The target is 3-hydroxyacyl-ACP dehydratase from Elusimicrobiaceae.

Target sequence: MSLETALKNCFTGRRENRFLYLIPPGFPAFEGHFPGNPLLPAVCQTGLCADALSRQEGKPLEISAVARAKFMRPVLPGAQVQITLTPRPDGKTLCELADPISGQKFSQIIVQVKERV

Starting minibinder sequence: QAVMPSEMELEIKTENGKTKVTATAFDKDGNELGTASAEKDGPQSLEFLVKLVMEMKDKDGNIVLSPGFKNKNLQ

A model of the two together, with the target as the first chain:
């Protein structure tokens, strides 16, 4: 199973521009990242953004560029992740990843997407 | 050993079938602490990107294990 498919399977719900995910302890990308202290890779967080945007737009989208991404808190096994999508004037999207219960921020990622052909 | 910054910036670009990842680390005051990069010809999948990121090195050739975030004093 691809990481893209595994990320899509983490989706648990949507409310307006907020998209919820549950990252299971067995998520494939924890392997080797890091032994004894598993953390969700930054690029997997960009993959969640692409999935959330695909769901919002109702079509398959992929990341064409990451203009800026800030990573403030690790996403640990079993974490819930809320992604809030905010359109920017330049046509990119601000993706804010946070714990939906505590409000603690994981990352802020500005992405450009394109439709997957 | 990987640097544990307060914040990191990540850039991913694919041109002419080559994918480049660049990570820039900053302290809490916004000062740049360093950069690391990796590039490789290859497909643009998440599996490829995860593997590429694990190969990133700073200017001195030290491996940067995760440009997303790494706990300081990983224990």
């Amino acid at each position: 199973m691809s990481l893209e498919t595994a990320l899509k399977n983490c989706f648990t719900g949507r409310r307006e521009n907020r998209f919820l995910y549950l990252i299971p302890p067995g998520f494939p990308a924890f392997e080797g990242h890091f032994p004894g202290n598993p953390l969700l890779p930054a690029v997997c967080q960009t993959g969640l953004c692409a999935d959330a945007l695909s769901r919002q737009e109702g079509k398959p989208l992929e990341i064409s560029a990451v203009a800026r991404a800030k990573f403030m808190r690790p996403v640990l096994p079993g974490a819930q992740v809320q992604i809030t999508l905010t359109p920017r004037p330049d046509g990119k999207t601000l993706c804010e990843l946070a714990d939906p219960i505590s409000g603690q921020k994981f990352s802020q990622i500005i992405v450009q997407v394109k439709e997957r052909v | 050993q990987a640097v544990m910054p307060s914040e990191m910036e990540l850039e991913i670009k694919t041109e002419n079938g080559k994918t480049k990842v660049t990570a820039t680390a900053f302290d809490k005051d916004g000062n740049e602490l360093g950069t690391a990069s990796a590039e490789k010809d290859g497909p643009q999948s998440l599996e490829f990107l995860v593997k590429l990121v694990m190969e990133m090195k700073d200017k001195d050739g030290n491996i940067v294990l995760s440009p997303g975030f790494k706990n300081k004093n990983l224990q």

All structures and binding outcomes described here were computed, and none was measured.

Trial 1 made the substitution S66->M in a binder loop, and the design was predicted to bind more tightly. Both serine and methionine rested against F34 in a target loop, but methionine's longer, nonpolar side chain probably suited the aromatic ring better than a small hydroxyl group did. This variant became the reference, the design on which further substitutions were made and against which they were judged.

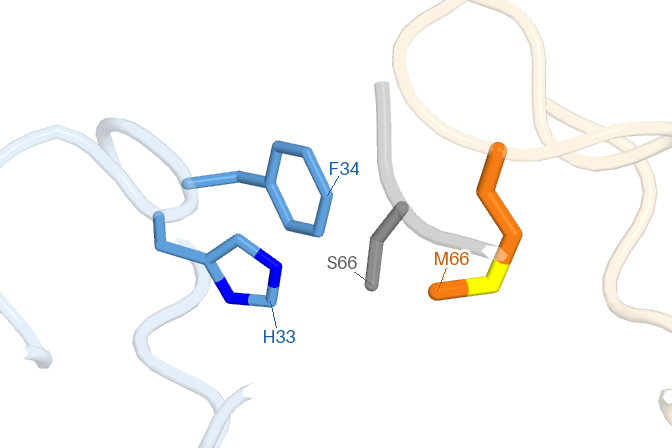
S66->M beside target H33 and F34, with the old side chain in gray, the new one in orange and target residues in blue. Here and below, any dashes link polar atoms that lie close in one sampled model; some don't hold up in repeat predictions, and the text doesn't count them.

In trial 2, E47->D in the binder's first helix left the modelled interface about as good as before. Aspartate kept the contact with target L3 and the hydrogen bond to its backbone, but lost target S2 and sat near the like charge of target E4. Binder L46 meanwhile traded target V43 for E4 and G47. Gains and losses may have cancelled, and the reference kept E47.

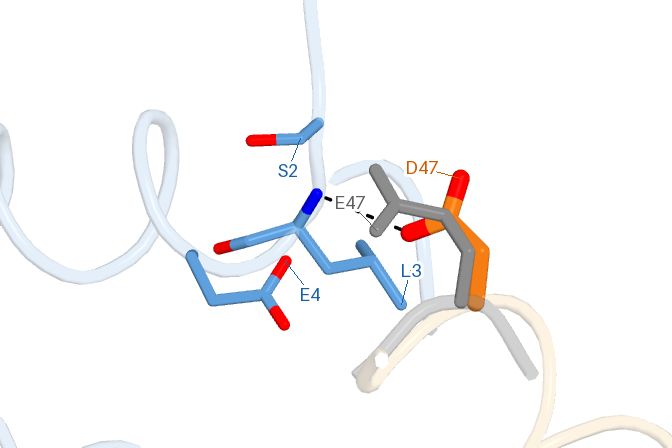
E47->D with target S2, L3 and E4.

With L10->F/I12->E/V53->T in trial 3, the modelled interface deteriorated. In the reference, L10 and I12 of the binder's first strand made backbone hydrogen bonds to target A69 and V66, with their side chains against target F71 and V66, while helical V53 grazed target V43. The variant could not be placed reliably. Putting a charge on a hydrophobic face is a plausible cause, though the three substitutions could not be separated.

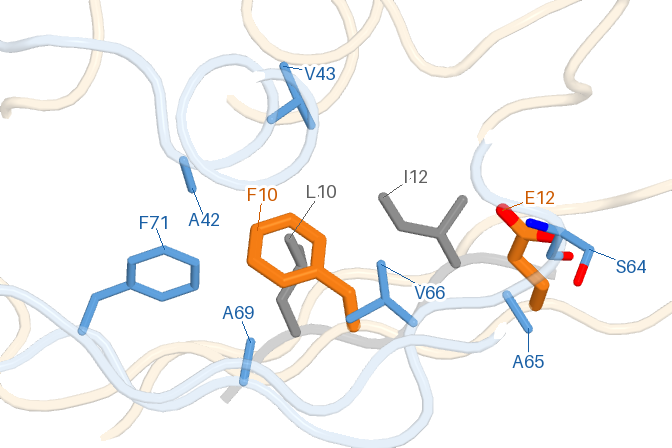
L10->F and I12->E overlaid on the earlier pose, near target V66, A69 and F71.

Trial 4 tested L10->N alone, which was predicted to bind more weakly and yielded no dependable binding geometry. Asparagine retains the backbone groups that paired with target A69, so the likelier problem was its side chain, a polar amide where leucine had covered target F71. The reference kept L10.

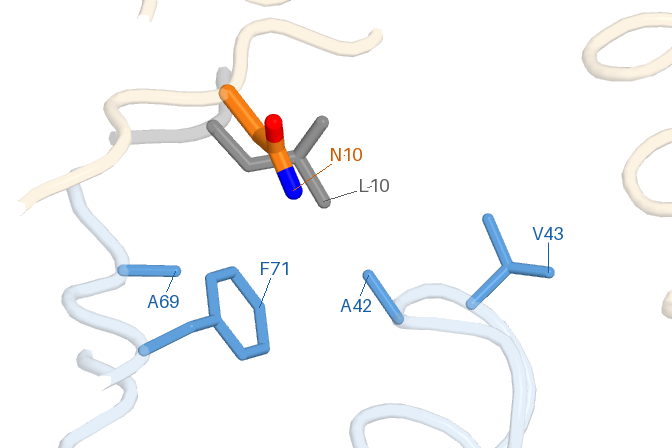
L10->N with target A42, V43, A69 and F71.

The modelled interface deteriorated sharply in trial 5, with I12->Y/E47->Y/L65->F. These positions had met target V66, the S2 and L3 pair, and F34, respectively. Three aromatic rings may have been too bulky for those sites, but with the variant's placement uncertain, no particular clash could be identified.

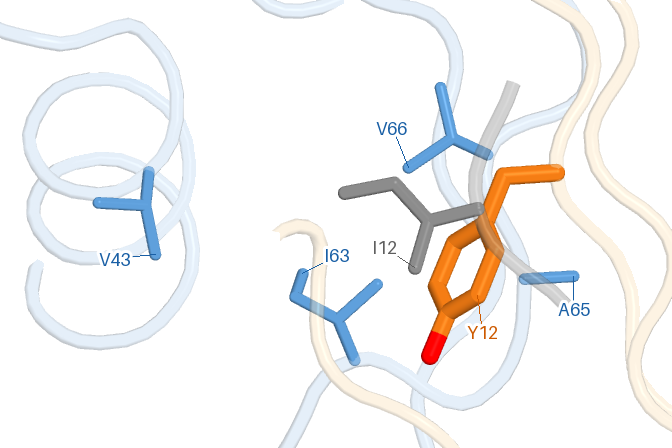
I12->Y with target V43, I63, A65 and V66.

Trial 6, F69->Y, made little difference to predicted binding. Neither ring at this binder loop position held a persistent contact with the target, so the added hydroxyl apparently had nothing to engage. It was not carried forward.

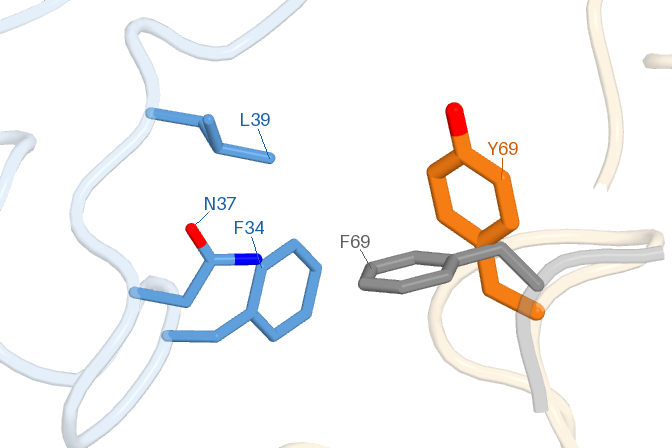
F69->Y with target F34, N37 and L39.

The variant in trial 7, S6->G/M8->E/I12->Y, was predicted to bind more weakly. All three positions lay in the binder's first strand, where S6 had brushed target F71 and M72, M8 had both contacted F71 and paired with its backbone, and I12 had done likewise with target V66. No reliable complex emerged. Glycine could have loosened the strand, glutamate could have spoiled the nonpolar contact, or tyrosine could have fitted poorly.

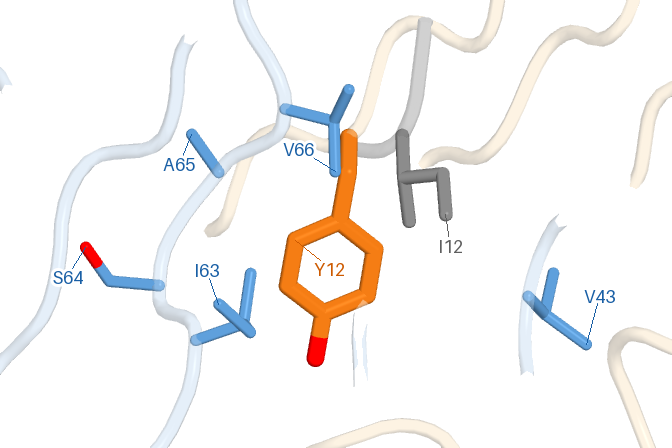
I12->Y overlaid on the earlier pose, near target V43, S64 and V66.

In trial 8, S6->V/M8->W/Q44->F also caused the modelled interface to deteriorate, leaving the binder's position unresolved. Besides enlarging the side chains next to target F71, it removed the amide with which binder Q44, in a loop, had hydrogen-bonded to the backbone of target S64. Added hydrophobic bulk was evidently not enough in this combination.

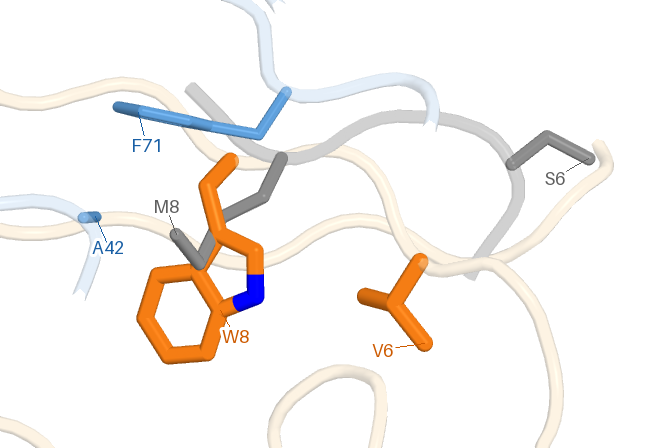
M8->W and S6->V overlaid on the earlier pose, beside target A42 and F71.

Trial 9 introduced E9->R/V50->Q, and the design was predicted to bind far more tightly. E9 had formed a salt bridge with target R68 and lain against target K70, whereas R9 only skimmed target V66 and A67. In the helix, V50 had contacted target L3 and V43, and Q50 now met P41 and V43.

The binder had also moved. Backbone pairing with target F71 passed from binder M8 to S6, L10 gave up its pairing with target A69, and M8 gained a contact with target A42. Binder E7 switched its salt bridge from target K70 to R68. In effect, the strand had slid by about two residues, which preserves the face it presents. The gain probably came from this new register, although neither substitution could be credited alone. The variant became the reference.

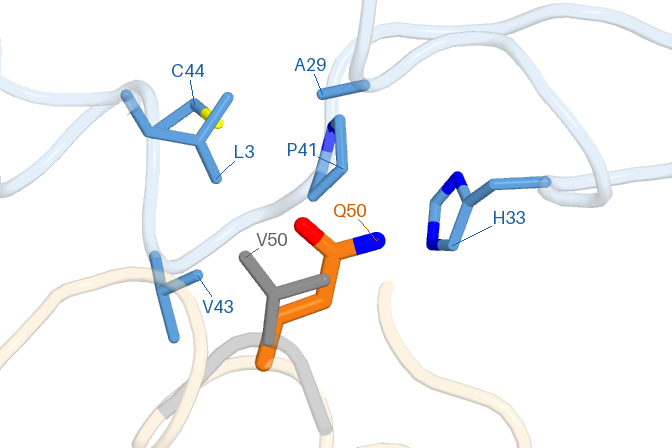
V50->Q among target L3, H33, P41 and V43.

Predicted binding was much weaker in trial 10, with E7->K/I12->T/M54->R, and the variant had no trustworthy placement. Lysine put a positive charge where E7 had paired with target R68 and adjoined target K70. Threonine reduced the nonpolar surface that I12 now laid against target I63 and S64, and arginine brought a charge to where helical M54 had contacted target H33 and F34. Any of these could have contributed.

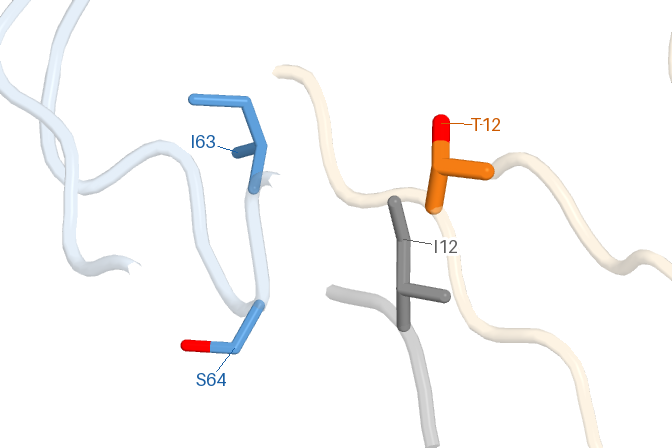
I12->T with target I63 and S64.

Trial 11, F69->Q, left predicted binding essentially unchanged. In the new register, binder F69 had touched target L39 and the stretch from F71 to P74, while glutamine made no lasting contact. The binder shifted, bringing its M4 onto target A42 and F71 and its E7 further into contact with target R68. In exchange, binder M54 and M66 lost their interactions with target H33, and L65 left target F34. The new contacts seemed to compensate for the old, and the reference was retained.

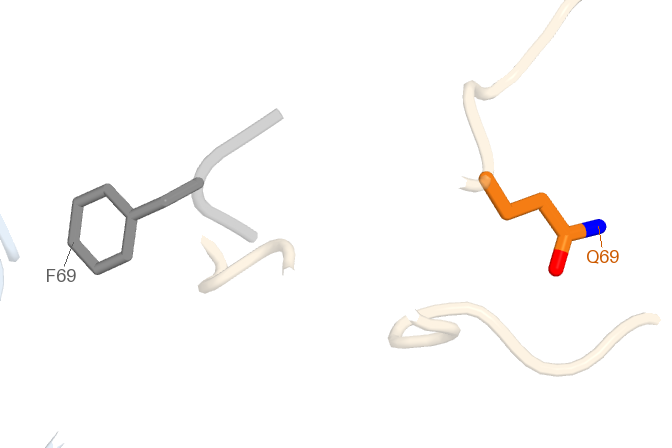
F69->Q with the old binder overlaid on the new pose and no target residue near enough to be drawn.

With E11->R/Q44->H/L49->K in trial 12, the modelled interface deteriorated severely. Binder E11 had only grazed target S64, but Q44 had hydrogen-bonded to target E62 and the backbone of I63, and helical L49 had rested on target V43. The variant could not be docked with confidence. Histidine may have failed to reproduce glutamine's hydrogen bonds, and lysine would be a poor partner for valine, but neither was tested alone.

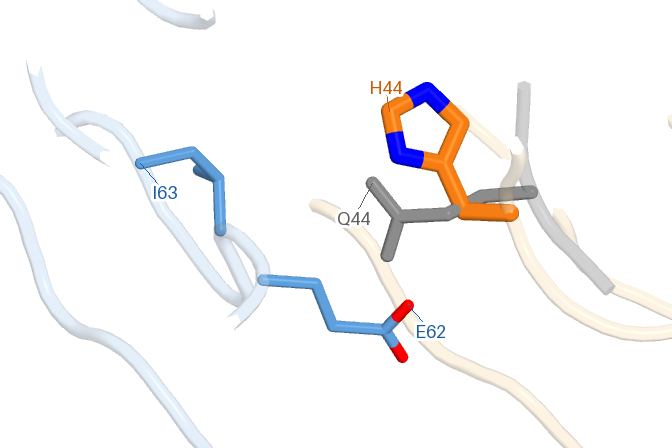
Q44->H overlaid on the earlier pose, beside target E62 and I63.

Trial 13, R9->K/N31->K, was predicted to bind about as tightly as the reference. K9 kept arginine's charge and its glancing contact with target V66 and A67, and binder loop position 31 had no stable partner either way. Binder P67 lost target L39 and binder F69 lost target M72, at little apparent cost. The pair was not adopted.

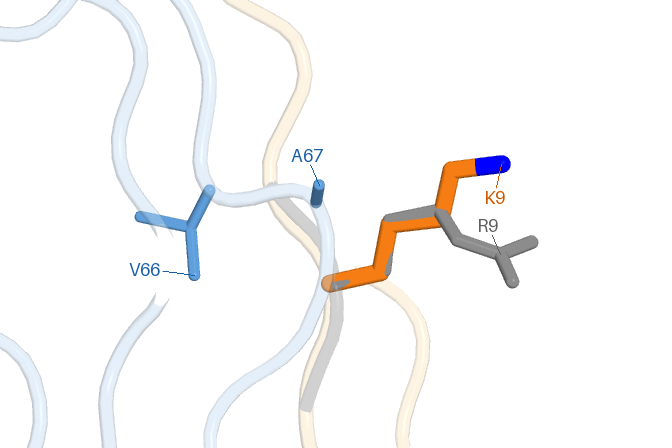
R9->K with target V66 and A67.

In trial 14, E7->Q alone was predicted to bind far more weakly, and no convincing complex was obtained. Glutamine is about the size of glutamate but neutral, so it could not keep the salt bridge to target R68. That charge pair may have helped hold the strand in place in this particular reference, which kept E7.

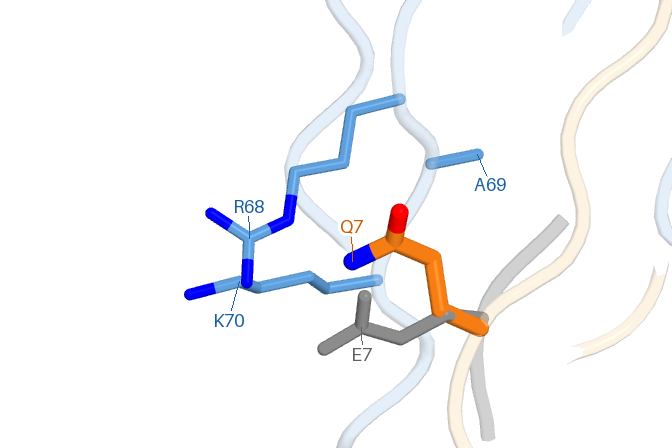
E7->Q overlaid on the earlier pose, next to target R68, A69 and K70.

The modelled interface neither improved nor deteriorated appreciably with E11->A/L65->I/K72->S in trial 15. Alanine brushed target S64 as glutamate had, isoleucine preserved the nonpolar contact with target F34, and S72 picked up a faint contact with target L39 where lysine had held none. So little changed that the result was unsurprising, and the reference stood.

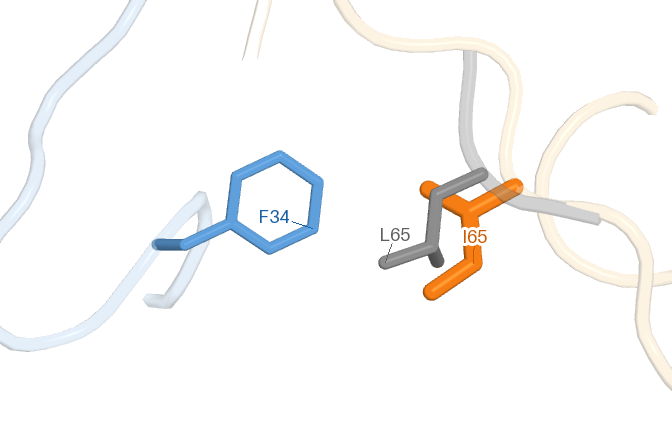
L65->I against target F34.

Trial 16 combined E7->Q/R9->K/F69->Q, and the modelled interface improved. Q7 lost the salt bridge to target R68 but stayed against target K70, K9 still skimmed target V66 and A67, and Q69 gave up phenylalanine's contacts. Much as in trial 11, the binder shifted so that its M4 settled on target A42 and F71, while M54, L65 and M66 lost interactions with target H33 and F34.

None of these substitutions had helped in earlier trials, and E7->Q alone had been very costly. Perhaps the shifted pose, supported by M4, depended less on the salt bridge, although the contacts did not fully explain the gain. This variant became the reference.

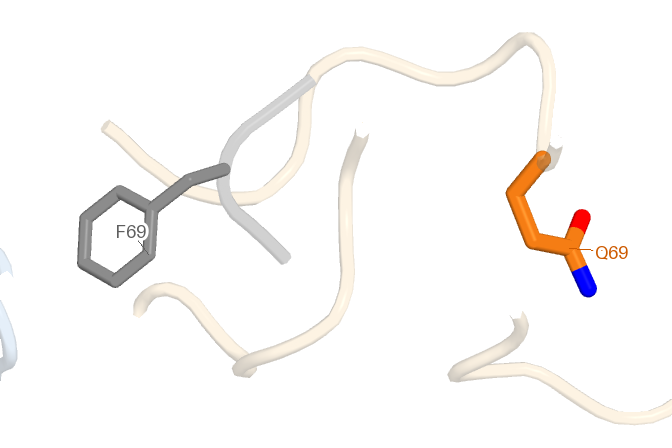
F69->Q in the combined variant, with the old binder overlaid on the new pose and no target residue within drawing range.

Trial 17, L46->V/Q75->V, was predicted to bind much more weakly. Binder L46 had spanned target L3, E4, V43 and G47, but the shorter valine reached only V43. At the binder's C-terminus, Q75 had touched target M72, whereas V75 paired with the backbone of target A42 and contacted A42 and F71. The pose shifted, and binder M4 lost F71. Poorer helix packing, competition between V75 and M4, or both could have been responsible.

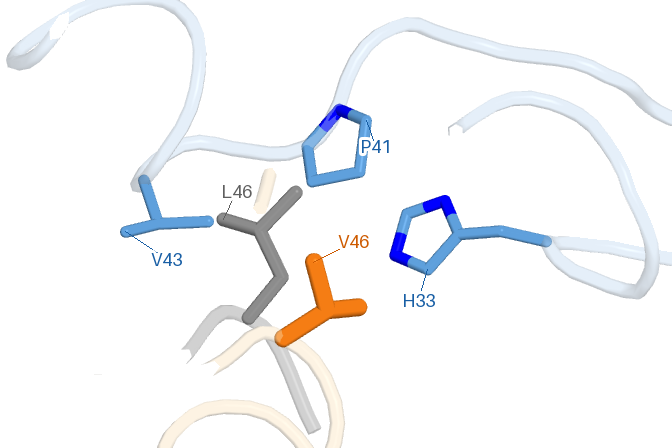
L46->V with the old binder overlaid on the new pose, near target H33, P41 and V43.

The best design overall was that of trial 16, carrying E7->Q/E9->K/V50->Q/S66->M/F69->Q relative to the start. It had a confidently modelled interface and was predicted to bind far more tightly than the starting design.

Final sequence: QAVMPSQMKLEIKTENGKTKVTATAFDKDGNELGTASAEKDGPQSLEFLQKLVMEMKDKDGNIVLMPGQKNKNLQ

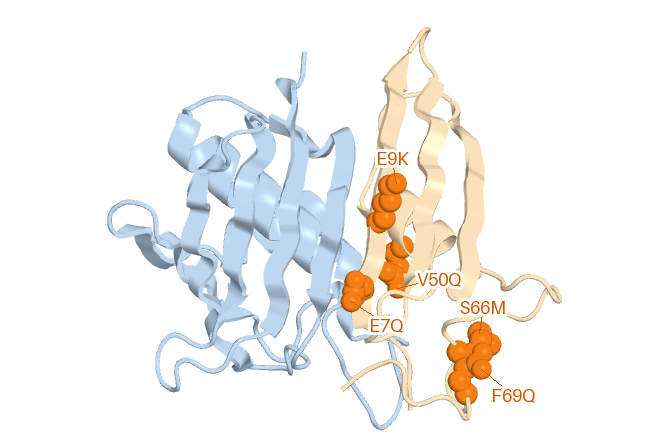
The final complex, with the target in pale blue, the binder in pale orange and side chains differing from the start as orange spheres.

The predictions favored a binder that laid a strand along the target's own, with the backbones of binder S6, M8, L10 and I12 paired to target F71, A69, V66 and S64. Nonpolar side chains suited this face, with binder M4 and M8 on target A42 and F71, L10 on V66, and I12 on I63. The helix supplied a second hydrophobic surface, with L46, L49 and V53 around target V43 and M54 on target F34, which binder P67 also touched. Polar side chains fitted where they had partners, with binder Q44 and E47 bonding to the backbones of target I63 and L3, and Q50 to target H33.

The predictions argued against asparagine at binder position 10 and, less specifically because the changes came in groups, against charges or bulky rings on the strand's nonpolar face, replacing Q44, shortening L46, or placing positive charges at positions 7, 49 and 54. Position 7 depended on context, with glutamine favored only when accompanied by K9 and Q69.